# A minibinder meets a cyanovirin-N domain

A phenylalanine sat just past the end of a strand, following a histidine and a cysteine, where the chain ran into a loop. That aromatic ring was our landmark on the target, a cyanovirin-N domain-containing protein from Strophariaceae.

Here was the target sequence: MDLITCDDINEAPGSLLQPRQAASVCGATCTTHCFTPSGGGPDPNECHVIADALRFDSQNIAPVFQIGNGTSNIVSLTFSSCTSFFLNQASTPLNYCRTDFANVIDFVAPNCQATQNAHGGLCLADDGRWFIQVQHS

And here was the starting minibinder, 67 residues long: ELEIELLDERELPGGRRLYEARVRNPSGRWWDNFVQRLPPDDDPDTLTFRVFDPDTQRVYTVRVRLP

Predicted structure:
């Protein structure tokens, strides 16, 4: 009869050096909701600069970034008229992919632009754990 | 202390609601359209959500009494 199980290994202090093993939401789907505009919104071309920066950082820093669940539950980027942020609403840290973040920005910004008189929007994770918002800076 | 104007609300699948707002800090600059998913809580008349202020780079917790 074994006295060492996967549960014993999972409780090892080594796993506590990486406590709160963050759940991955890379590739997860979200649903876009455009805001009702009351003024000008971000230029989608300037939002695309942010998306390209994320793609560059994916190749040159790391493909994955972590978002905490406490006071550090947001990651934001700003260029010219455009601000985008990822907000973690879950009770645990999340891991997300920089290329997924870039793809969401590149979808939300032009689809919620001034042709709809919309001024930004968000993509809400289908399970509600997180969202990405695009807005005027 | 933020100033908030609720602009719209939408029903999502599963009975969840999405609120759209515009927000400003005491410096007087409005940011278009902050929206947060409202989770169910103990007080159905109060919306609690977090707002990122791009001018101050701070996150605020906001509570709004629903009508």
């Amino acid at each position: 009869m074994d006295l060492i199980t996967c549960d014993d290994i999972n409780e090892a202090p080594g796993s506590l050096l990486q406590p709160r093993q963050a759940a991955s939401v890379c590739g997860a789907t979200c649903t876009t909701h455009c805001f009702t505009p009351s003024g000008g919104g971000p230029d989608p071309n300037e939002c695309h600069v942010i998306a390209d920066a994320l793609r560059f950082d994916s190749q040159n820093i790391a493909p994955v970034f972590q978002i905490g669940n406490g006071t550090s539950n947001i990651v934001s980027l700003t260029f010219s008229s455009c601000t985008s942020f990822f907000l973690n609403q879950a009770s645990t840290p999340l891991n997300y992919c920089r290329t997924d973040f870039a793809n969401v920005i590149d979808f939300v910004a032009p689809n919620c632009q001034a042709t709809q008189n919309a001024h930004g929007g968000l993509c809400l994770a289908d399970d509600g754990r997180w969202f990405i918002q695009v807005q005027h800076s | 202390e933020l100033e908030i104007e609720l602009l719209d609300e939408r029903e999502l699948p599963g009975g969840r609601r999405l609120y759209e707002a515009r927000v400003r800090n005491p410096s007087g600059r409005w940011w278009d359209n902050f929206v947060q998913r409202l989770p169910p809580d103990d007080d159905p008349d109060t919306l609690t959500f977090r707002v990122f202020d791009p001018d101050t780079q701070r996150v605020y917790t906001v509570r709004v009494r629903l009508p």

Every structure and binding change I describe came from computation, with nothing measured at the bench. In each round, a script made substitutions in the best design so far, which I will call the incumbent. The starting design could not be placed on the target with confidence.

## The binder's first strands

Round 1 changed E to V at position 9, in the binder's first strand. Predicted binding resembled that of the incumbent. Neither design had a reliable placement, so there were no contacts to compare, and E9 stayed.

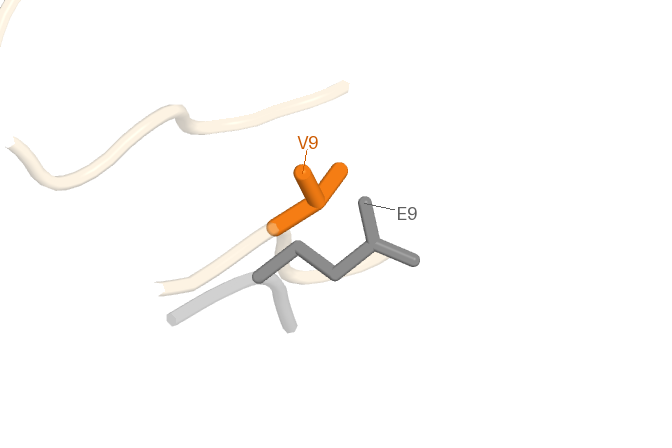
E to V at position 9, with the old side chain gray and the new one orange; target residues, blue in these close-ups, were too distant to draw here. These views use one predicted model apiece and draw its polar contacts as dashes; the text counts only contacts that most of the models share.

Round 2 tried E to I at position 20, in the second strand. Predicted affinity stayed about level. The isoleucine did settle against target F35, a natural partner for a hydrophobic side chain, but that brought no clear advantage, and E20 remained.

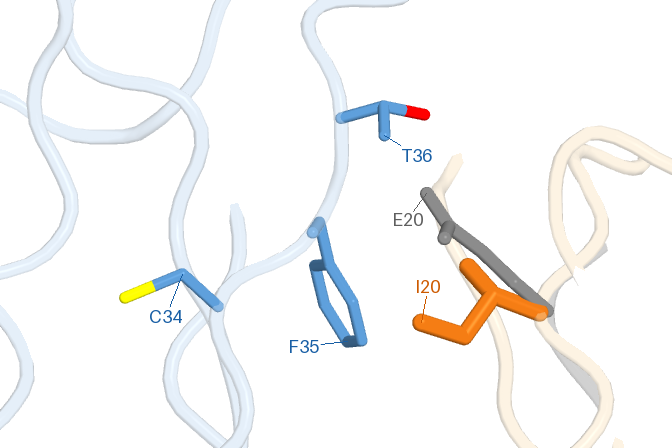
E to I at position 20, with target C34, F35 and T36.

Round 3 substituted L to F at position 18, on the same strand. Against the incumbent, it was computed to bind worse. The ring added bulk, but with neither design confidently docked, I could not trace the loss to a contact.

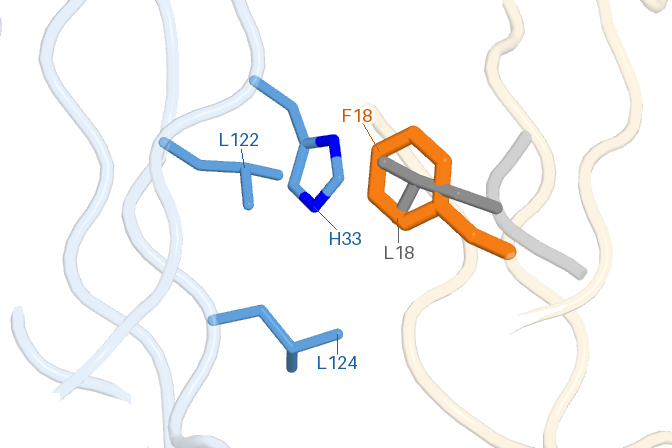
L to F at position 18, with target H33, L122 and L124.

Once round 4 introduced R to S at position 22, the design became a weaker binder in the prediction. The second strand gave up a long, positive side chain. Placement was uncertain before and after, leaving the cause open.

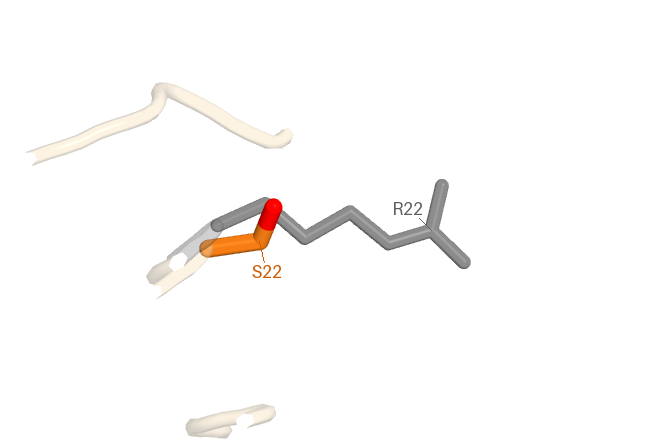
R to S at position 22, with the old binder laid onto the new pose and no target residue near enough to draw.

Round 5 changed E to P at position 20. Modelled binding trailed that of the incumbent, again without a dependable pose. Proline lacks a backbone amide hydrogen and generally fits strands poorly, so it may have disturbed this one.

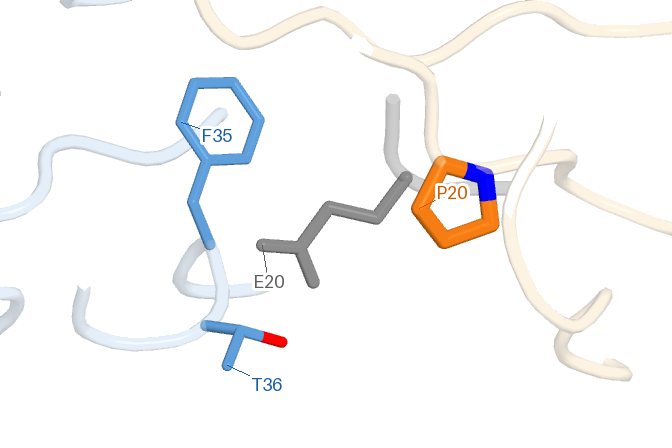
E to P at position 20, with target F35 and T36.

Round 6 combined R to I at position 10, R to Y at position 16, E to K at position 20 and F to M at position 34. Predicted affinity went down. These substitutions spanned the first three strands, the interface remained unresolved, and none could be blamed individually. The starting design was still the incumbent.

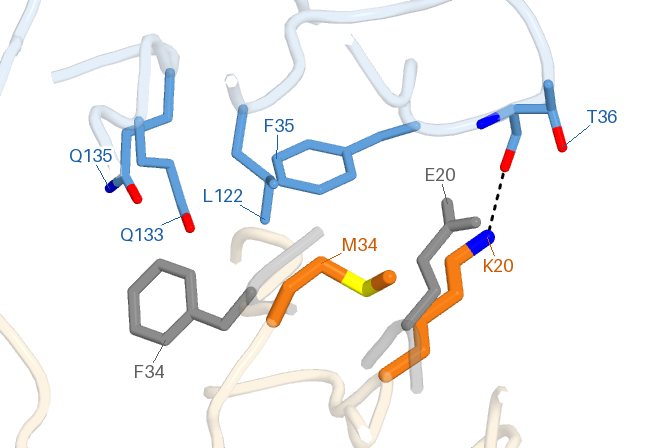
F to M at position 34 and E to K at position 20, with target F35, T36, L122, Q133 and Q135.

## Around target N73 and H33

Round 7 substituted R to Q at position 50, in the fourth strand. Compared with the incumbent, it was predicted to bind better. Where there had been no trustworthy pose, binder Q50 now formed a hydrogen bond with target N73. Amides can both donate and accept hydrogen bonds, so the shorter, neutral glutamine plausibly suited this asparagine. Q50 was carried forward.

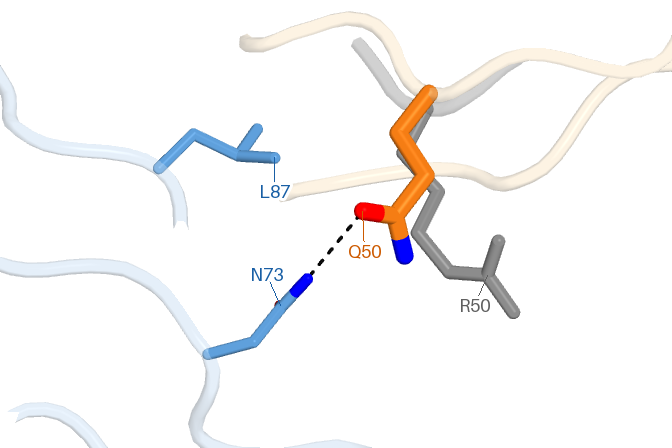
R to Q at position 50, with target N73 and L87.

With F to R at position 34 in round 8, the binder's expected grip became weaker. From the third strand, F34 had nestled against target H33, C34, F35 and L122. With arginine, the design lost its reliable placement. I inferred that this largely nonpolar patch suited a ring better than a flexible, charged side chain, and F34 stayed.

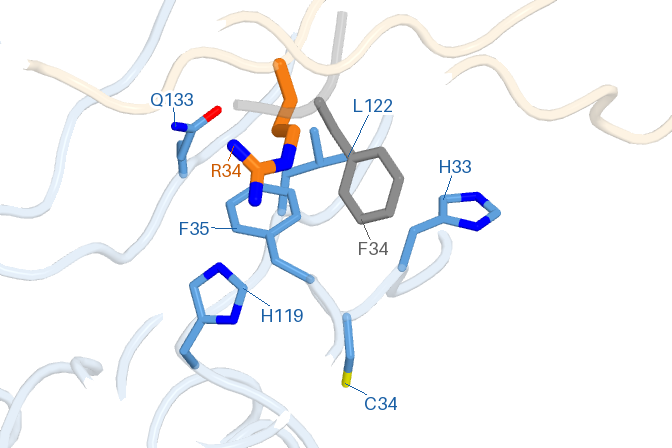
F to R at position 34, with target H33, C34, F35, H119, L122 and Q133.

Round 9 changed L to N at position 18. Predicted binding fell short of the incumbent's. Binder L18 had rested against target H33, whereas the asparagine variant could not be confidently positioned. Since phenylalanine had also lost here, the position seemed to favor a nonpolar side chain of moderate size. L18 was kept.

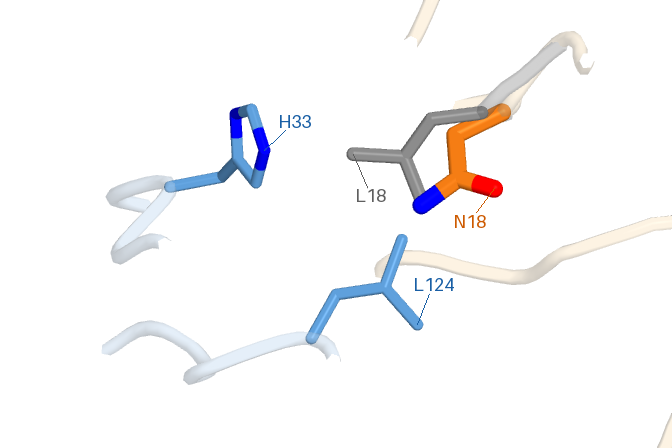
L to N at position 18, with the variant laid onto the earlier design's pose beside target H33 and L124.

## The scaffold around the interface

Round 10 tried F to A at position 49, in the fourth strand. Computed affinity went up, and A49 joined the incumbent. Neither the ring nor the methyl group kept any steady contact with the target, so the contacts did not explain the gain.

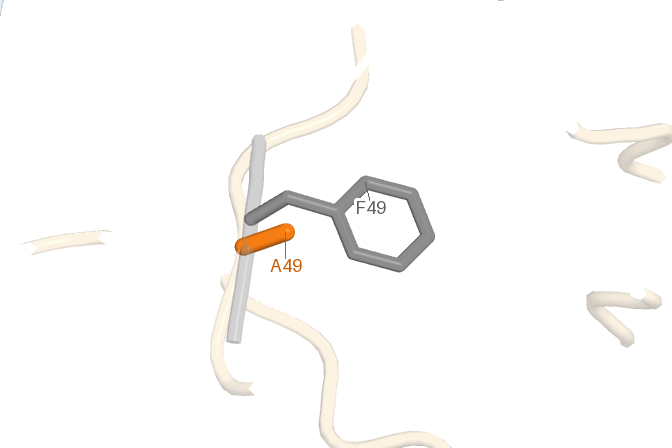
F to A at position 49, with no target residue near enough to draw.

Round 11 paired I to V at position 4 with R to P at position 65. Set against the incumbent, the pair gave better predicted binding, and both were kept. These positions, in the first and fifth strands, had no lasting target contact before or after. Elsewhere, binder L18 gained packing against target L122, and the backbone of binder F34 gained a hydrogen bond to target Q133. The binder may have seated itself differently, though I could not credit either substitution alone.

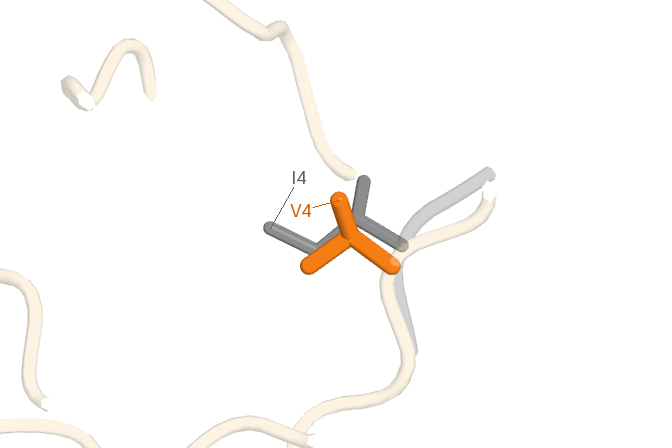
I to V at position 4, with no target residue near enough to draw.

## Beside target Q133 and Q135

Once round 12 brought in N to T at position 33, the design became a tighter binder in the model. Binder N33 had only grazed target F35, Q133 and Q135, whereas T33 hydrogen-bonded to that same Q133. Threonine favors strands and may have held its hydroxyl in a useful place. T33 was carried forward, although binder F52 lost its packing against target T83.

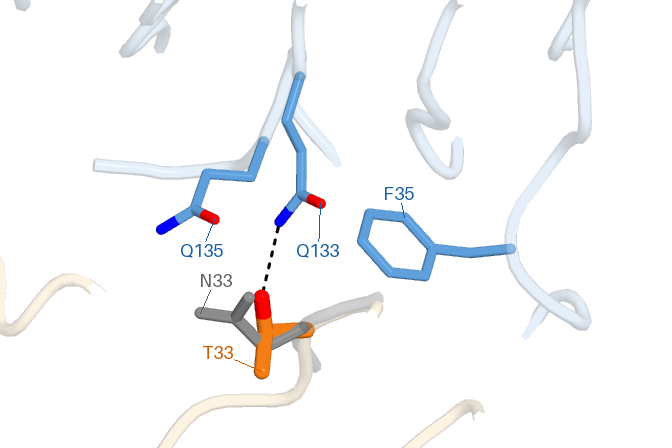
N to T at position 33, with target F35, Q133 and Q135.

Round 13 changed D to L at position 32, next door in the third strand. Predicted binding trailed far behind the incumbent's. The aspartate had brushed target F35, Q133 and Q135, and the leucine only brushed target F35, S38 and Q135. Binder Q57 gained a hydrogen bond to target S76, while binder L12 lost its packing against target L124. Leucine may have been ill suited to these mostly polar neighbors, but the contacts hardly explained so large a drop. D32 stayed.

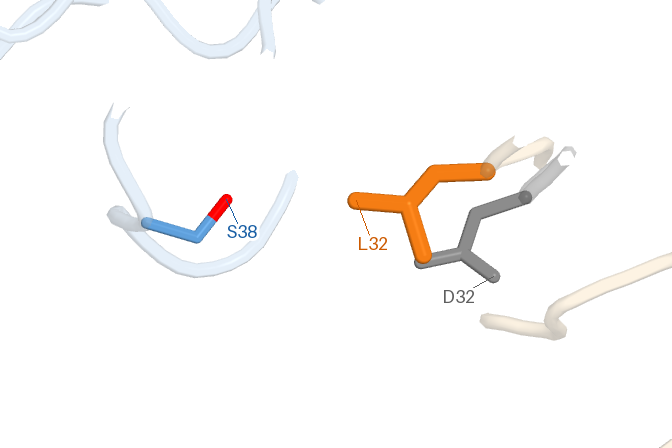
D to L at position 32, with target S38.

## Around target T36 and L124

Round 14 tried R to Y at position 10, in the first strand. Modelled affinity was roughly flat. Arginine had donated a hydrogen bond to the backbone of target C34, while tyrosine merely skimmed target C34 and T36. That bond therefore seemed dispensable, but the incumbent kept R10.

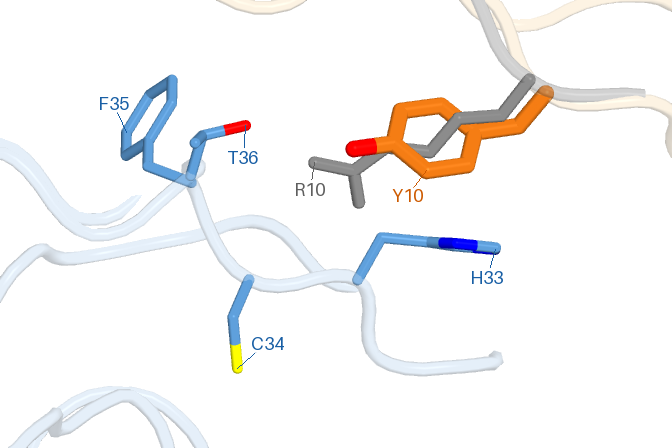
R to Y at position 10, with target H33, C34, F35 and T36.

Round 15 combined S to N at position 27, W to E at position 30, V to L at position 35 and Q to V at position 36. Relative to the incumbent, predicted binding was better, and all four were carried forward. The first three positions made no persistent target contact in either design. In a binder loop, Q36 had hydrogen-bonded to target Q89 and the backbone of target G128. V36 instead lay against target L124 and F131, a sensible hydrophobic match.

Meanwhile, the backbone of binder R37 picked up a hydrogen bond to target Q89, binder Q50 gained packing against target L87, and binder L12 lost its contact with target L124. Valine offered a tempting explanation for the gain, but no variant tested it alone.

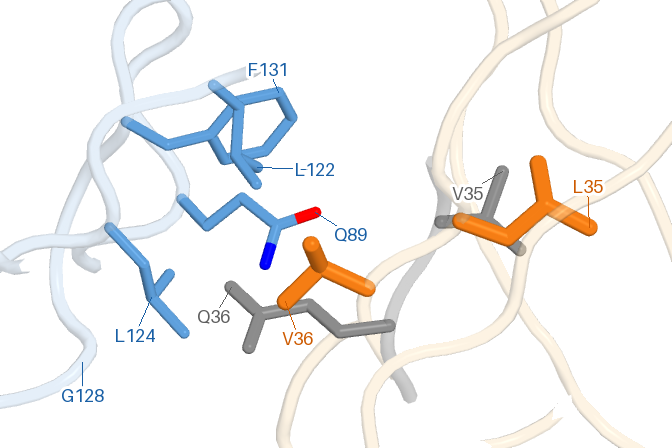
Q to V at position 36 and V to L at position 35, with target Q89, L122, L124, G128 and F131.

After round 16 introduced E to D at position 20, the design was expected to bind more weakly. Binder E20 had lain against target F35 and T36, hydrogen-bonding to both the side chain and the backbone of that threonine. Aspartate held no steady contact. It has the same charge but is one methylene shorter, so it probably lacked the reach for those bonds. New packing of binder R16 against target G128 and a hydrogen bond from binder D32 to target H119 did not compensate, and E20 stayed.

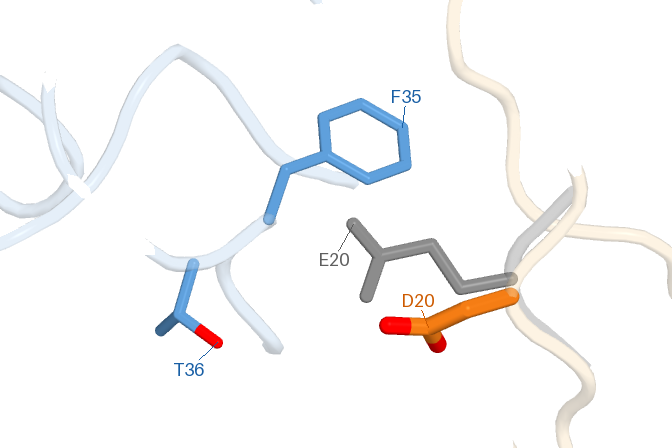
E to D at position 20, with target F35 and T36.

## The whole interface

The best design was the incumbent from round 15. It had a confidently modelled interface and was predicted to bind far better than the start.

Its sequence was: ELEVELLDERELPGGRRLYEARVRNPNGREWDTFLVRLPPDDDPDTLTAQVFDPDTQRVYTVRVPLP

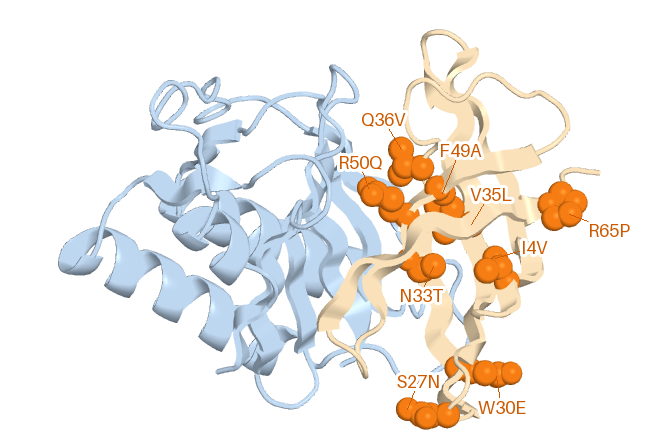
The whole final complex, with the target pale blue, the binder pale orange and the side chains that differed from the start as orange spheres.

So what did this target want? The predictions favored an aromatic ring at binder position 34, against target H33, C34, F35, G121 and L122, with a medium-sized aliphatic side chain at binder position 18. Further nonpolar packing came from binder V36 on target L124 and F131, binder F52 on target I74, S76 and F85, and binder V59 on target I74 and L87, though none of these three was tested alone.

Around that packing, the predictions favored well-placed polar groups: binder Q50 for target N73, binder T33 for target Q133, and binder E20 for target T36. Isoleucine did about as well at position 20 in the starting design, so charge there may not have been essential.

The binder substitutions to avoid, by these predictions, were arginine at 34, asparagine or phenylalanine at 18, proline or aspartate at 20, serine at 22, and especially leucine at 32. They also favored alanine at 49 and the pairing of valine at 4 with proline at 65, so positions without steady target contact deserved attention too.